Student: The site on this target, a putative bacterial acyl-carrier protein, includes a serine set between an aspartate and a threonine at the start of a helix.
The target sequence is: MSQRFRPAVREFIAENFLFRADAEIADDQSLLESGVMDSTGVLELIAFLETSYGISIEDEEIIPQNLDSVDAMTNYLARKLPVAA
The starting minibinder, of 81 residues, is: PPHLSRRERRRLAREKREAREGQEIFDQHVIDALGAGEPPDKEAGLGLLRERFPGNDLVKRRIVVVAAFFPIIVRLLRSLL

Predicted starting complex, target first:
């Protein structure tokens, strides 16, 4: 489930918010508090997720528990895009 | 997009300027409160954006983000002081 999204999410973060090739982000690390992204970065992240996965992120879903770490995002995407049984 | 009308291009450029200005206004509101030793007032700051940019969809989306992430944004801005 989470491996469906984790590589793409980590790549987007690295390409858009990190410029060090050896930088690592813990999957549970707060992206805002770590300084990896700012509030504009959250908007860019939302646009990336909506475009990449063809979803619409509702206002009530725009919360740190869904978006402020790699783990949060991968879990959120799994809930929005469940694998058909 | 180069094929938008002159009116549409001006509207998009204005909306982008307003969204950037809105970020600066909100951040300064928080910084001013922190510099005064006061807790930042989330609703007052958001009210500034709503009053200043009422018809801007980019600003409306920013308001949602800022409202939801407010405690984290305040901690980040405090760390830069």
């Amino acid at each position: 489930m989470s491996q469906r999204f984790r590589p793409a999410v980590r790549e987007f973060i690295a390409e858009n918010f990190l410029f060090r090739a050896d930088a690592e982000i813990a999957d549970d690390q707060s992206l805002l508090e770590s300084g990896v992204m700012d509030s504009t970065g959250v908007l860019e992240l939302i646009a990336f997720l909506e475009t990449s996965y063809g979803i619409s992120i509702e206002d009530e879903e725009i919360i740190p528990q869904n978006l402020d770490s790699v783990d949060a995002m991968t879990n959120y995407l799994a809930r929005k895009l469940p694998v058909a049984a | 997009p180069p094929h938008l009308s002159r009116r549409e291009r001006r509207r998009l450029a204005r909306e982008k300027r307003e969204a950037r200005e809105g970020q600066e206004i909100f951040d300064q509101h928080v910084i001013d409160a922190l510099g005064a030793g006061e807790p930042p007032d989330k609703e007052a700051g958001l009210g500034l954006l709503r009053e200043r940019f009422p018809g801007n969809d980019l600003v409306k989306r920013r308001i949602v983000v800022v409202a939801a992430f407010f405690p984290i944004i305040v901690r980040l801005l405090r760390s830069l002081l």
How does the binder sit near that serine?

Tutor: Every structure and outcome here comes from computational prediction of the interface, with nothing measured. The serine is target S39, and its neighbour T40 hydrogen-bonds to binder Q23, in helix 1, and R62, in helix 3. Helix 3 also lays V64, V65, F69 and I72 on a largely hydrophobic patch that includes target L32, V42, L43, I62 and P64. Binder R61 and R75 form salt bridges with target E50 and E33, respectively. Each mutant is compared with the template, the best design so far.

Student: Tell me if R75K compromises binding.

Tutor: No, predicted binding is intact. The lysine keeps the positive charge but only grazes target E33, so the arginine's salt bridge seems dispensable. The template stays as it is.

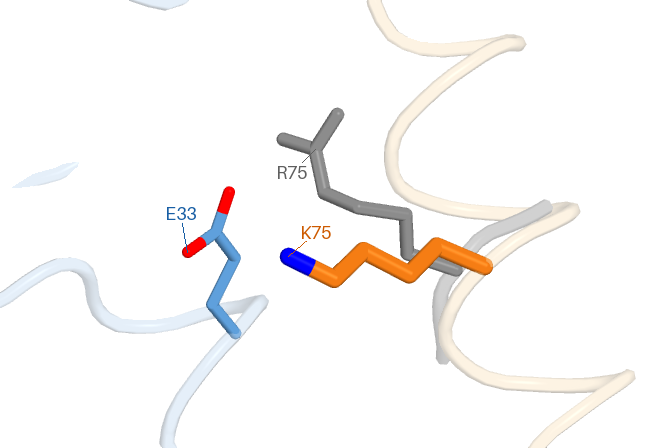
R75K beside target E33, with the old side chain gray, the new one orange and the target's residues blue. Each close-up shows one of several predicted models, with close polar atoms joined by dashes; the text goes by what most predictions agree on, which may be fewer bonds.

Student: Verdict on V66M?

Tutor: Neutral in the prediction, so it isn't kept. Neither valine nor methionine makes steady contact with the target, although binder Q23 moves its hydrogen bond from target T40 to S39.

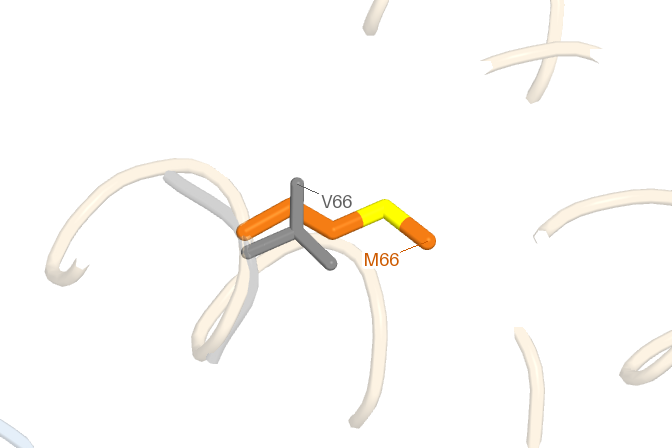
V66M, with no target residue close enough to draw.

Student: Does V64R compromise binding relative to the template?

Tutor: Yes, it is predicted to. Valine rests against target D59 and I62, whereas arginine gains a salt bridge with D59 and gives up I62. The charge pair probably doesn't repay the lost hydrophobic contact.

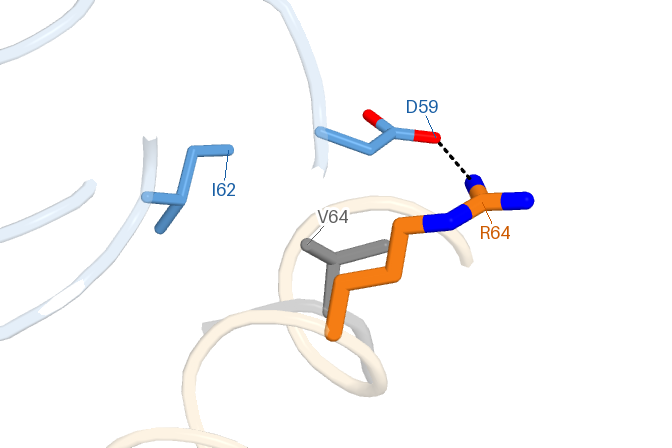
V64R with target D59 and I62.

Student: Does A68Y leave binding intact?

Tutor: No, it severely impairs predicted binding. Alanine just brushes target I62, I63 and P64, and with tyrosine the binder can't be placed with confidence. There may be no room for a ring, but the new contacts are too uncertain to say.

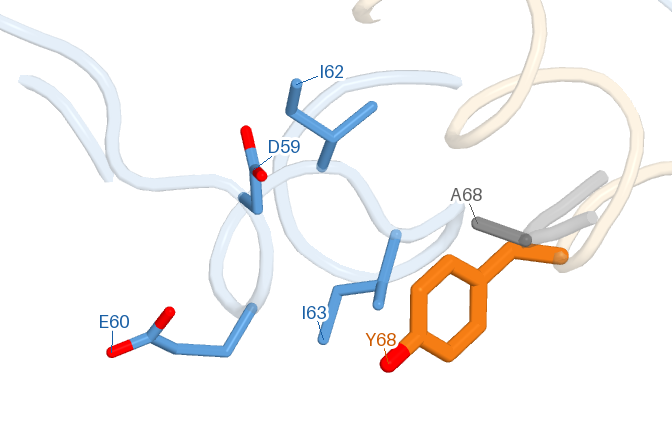
A68Y with target D59, E60, I62 and I63.

Student: Tell me if L76R compromises binding.

Tutor: It doesn't; it greatly strengthens predicted binding. Leucine hardly reaches target L32, while arginine lies against target E33 and G35, where a long, positive side chain plausibly suits the acidic surroundings. Binder Q23 also gains a hydrogen bond to the target's T40 backbone, and binder I73 settles against target L32. This mutant becomes the template.

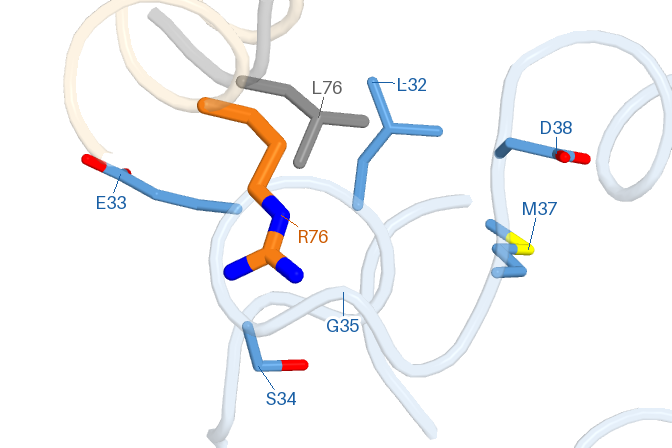
L76R with target L32, E33, S34 and G35.

Student: Verdict on F69I?

Tutor: Detrimental, as modelled. Phenylalanine spans target L32, V42, I62, I63, P64 and D68, but isoleucine meets only L32 and S39. Binder Q23 loses contacts with target D38 and T40, as does binder A68 with target I63, so the cost may lie partly beyond the substituted position.

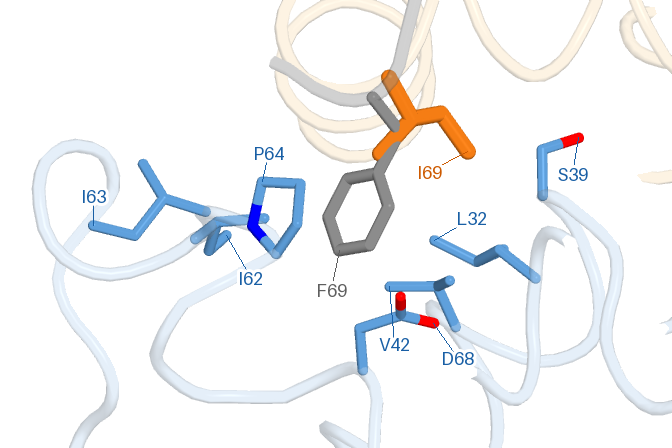
F69I with target L32, S39, V42, I62 and P64.

Student: Does the binder substitution G35R compromise binding?

Tutor: No, it is predicted to match the template, which stays. This position is in helix 1, and neither residue there holds any lasting contact with the target.

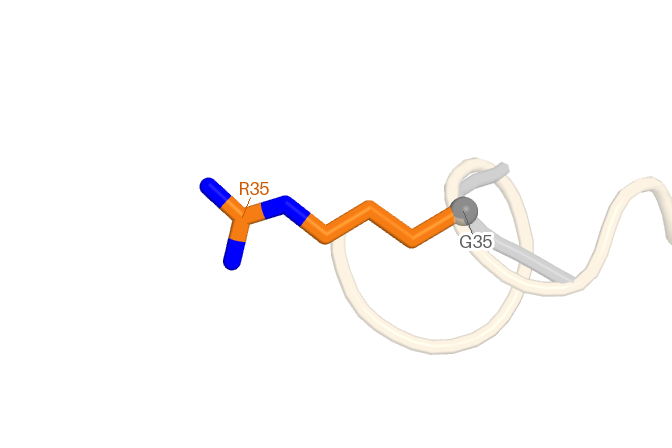
Binder G35R, with no target residue near enough to show.

Student: Does I73Y leave binding intact?

Tutor: No, computed binding is far weaker. Isoleucine sits against target L32, which tyrosine only skims, and binder Q23 loses its hydrogen bonds to target D38 and the T40 backbone. The larger ring may disturb how the binder seats.

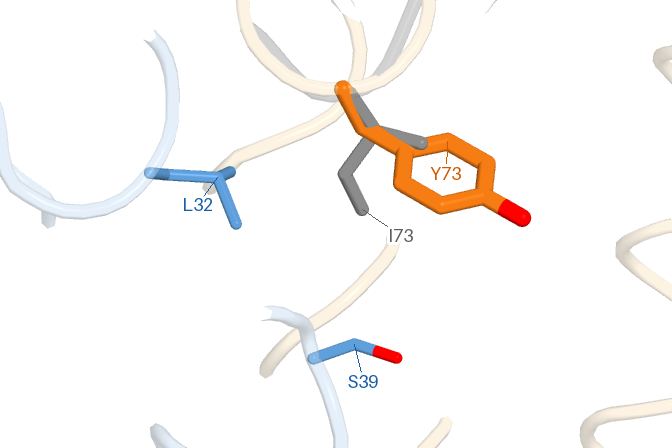
I73Y with target L32 and S39.

Student: Tell me if R61Y compromises binding.

Tutor: Yes, predicted binding is badly compromised. Tyrosine keeps the packing against target L43 and I62 and adds I46, but loses arginine's salt bridge to target E50 and hydrogen bond to the I57 backbone. Extra hydrophobic contact apparently can't replace those polar links.

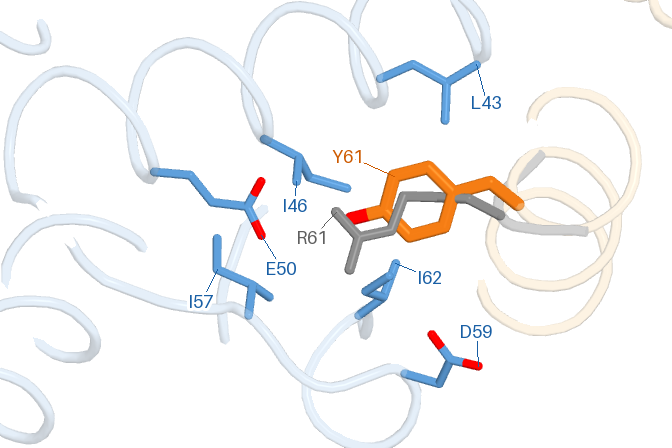
R61Y with target L43, I46, E50, I57 and I62.

Student: Verdict on V66E?

Tutor: Beneficial in the prediction, and it joins the template. Valine is now at the fringe of target S39, and glutamate hydrogen-bonds to that serine, which may explain why it helps where methionine doesn't. Binder V65 also comes against target S39, though binder I73 and R76 lose their packing with target L32 and E33, respectively.

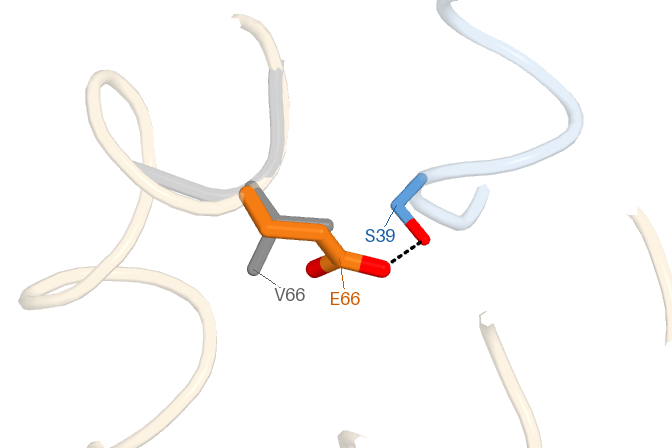
V66E with target S39.

Student: Does F69S compromise binding relative to this template?

Tutor: No, modelled binding is about the same, and the template is unchanged. Serine trades the ring's broad packing for glancing contact with target L32 and P64. Binder R76 regains target E33, while binder V65 loses target L43. The contacts don't explain why serine is tolerated when isoleucine isn't, though the templates differ.

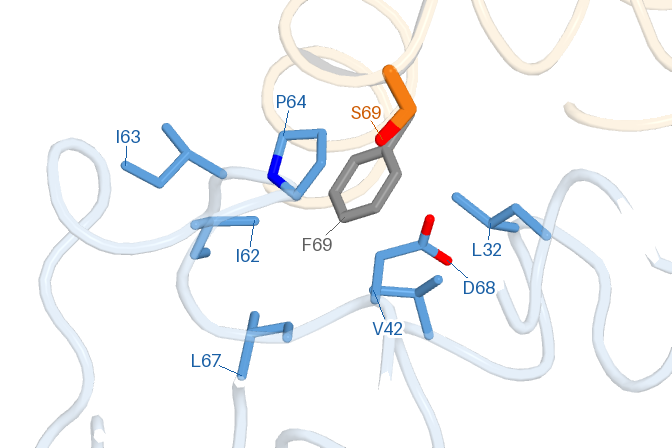
F69S with target L32, V42, I62, I63 and P64.

Student: Does A68L leave binding intact?

Tutor: No, it is expected to impair binding. Alanine here fits against target I63, and leucine reaches I62 as well. Binder F69 shifts from target D68 to L67, and binder R76 picks up target L32. Taken with the tyrosine mutant, this suggests that bulk at position 68 is costly even when it adds contacts.

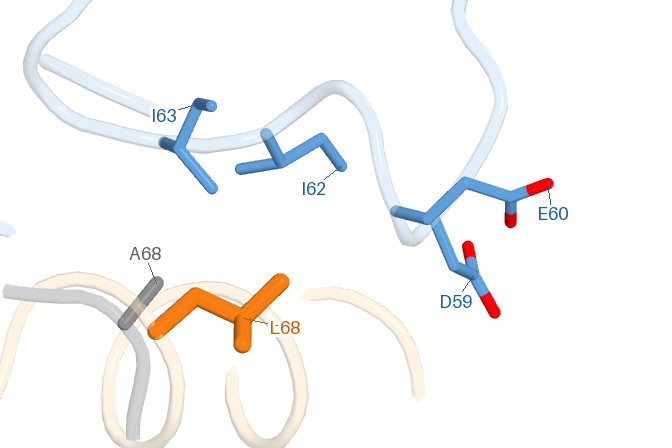
A68L with target D59, E60, I62 and I63.

Student: Tell me if R62L compromises binding.

Tutor: It doesn't; predicted binding strengthens, and the substitution is carried forward. Arginine hydrogen-bonds to target S39 and T40 and leans on T40 and L43, while leucine simply packs against S39 and L43. Binder Q23 now nestles against target S39 and T40, moving its S39 hydrogen bond to the backbone, though binder V65 loses target L43. Leucine may suit the hydrophobic L43 while leaving the polar pair to the glutamine.

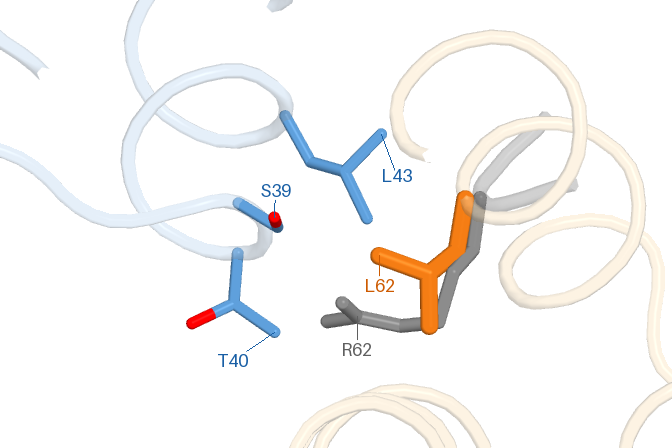
R62L with target S39, T40 and L43.

Student: Verdict on Q23T?

Tutor: Neutral, as computed, so glutamine stays. Threonine drops the hydrogen bonds to target D38 and the S39 backbone, but still touches both residues and bonds to the side chain and backbone of T40. That smaller polar network seems sufficient.

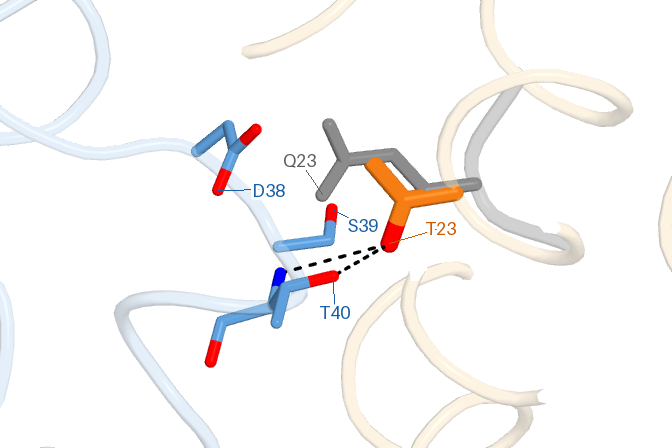
Q23T with target D38, S39 and T40.

Student: Does R76K compromise binding relative to the template?

Tutor: No, they are predicted to be about level, and arginine remains. It lies along target E33 and G35 and hydrogen-bonds to the S34 backbone, whereas lysine makes only light contacts, including with target E33 and D38. A positive charge near those acids may matter more than any particular bond.

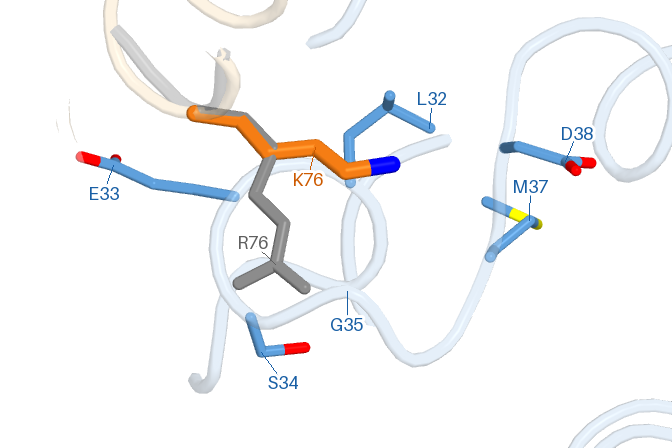
R76K with target E33, S34, G35 and D38.

Student: Does F69N leave binding intact?

Tutor: Yes, predicted binding is essentially untouched, and the template keeps phenylalanine. Of the ring's partners, asparagine retains only target L32. As with serine, the contacts don't reveal why losing so much packing costs so little.

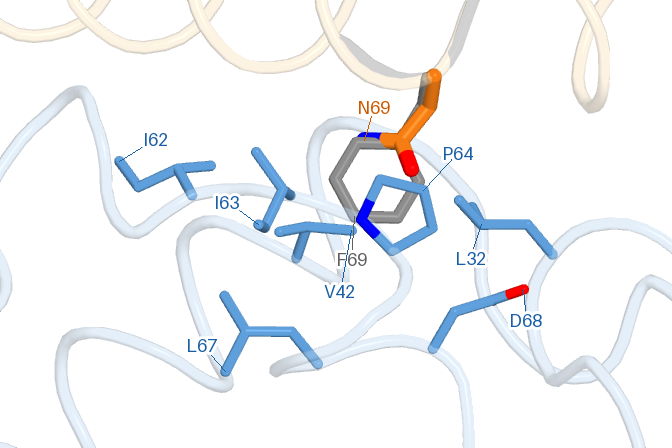
F69N with target L32, V42, I62, I63 and P64.

Student: Which design comes out best overall?

Tutor: The one carrying R62L+V66E+L76R, which is predicted to bind far better than the start and has a confidently modelled interface.
Its sequence is: PPHLSRRERRRLAREKREAREGQEIFDQHVIDALGAGEPPDKEAGLGLLRERFPGNDLVKRLIVVEAAFFPIIVRRLRSLL

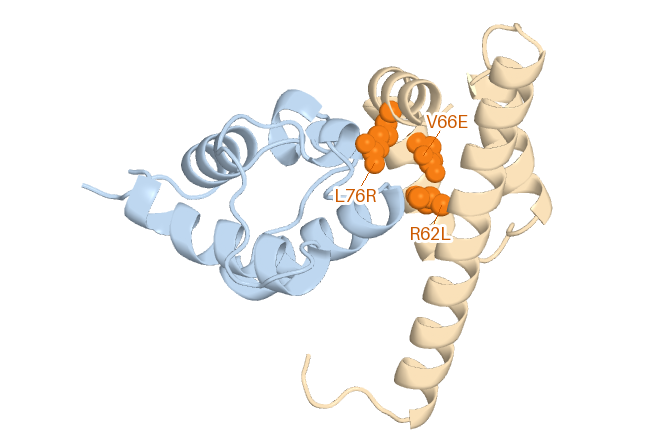
The whole final complex, with the target pale blue, the binder pale orange and the side chains that differ from the start as orange spheres.

Student: So what does this target want from a binder?

Tutor: The predictions favor a helix laid over its hydrophobic patch, with positive residues toward both ends of the contact. At binder position 61 they favor arginine, which in the final design pairs with target E50 and D59. At 76, either arginine or lysine serves near target E33, and the same holds at 75.

Around target S39 and T40, they favor glutamate at binder position 66 to accept a hydrogen bond, and glutamine or threonine at 23. Leucine is preferred over arginine at 62, beside target L43. Along the patch, they favor valine at binder position 64, a small alanine at 68 and isoleucine at 73.

The substitutions to avoid, on these predictions, are tyrosine at 61 or 73, arginine at 64, and bulky residues at 68. Position 69 is less settled: phenylalanine makes broad contact and isoleucine fares worse, yet serine and asparagine match the ring in templates carrying E66. How much of the target a side chain touches is an unreliable guide to its share of predicted binding.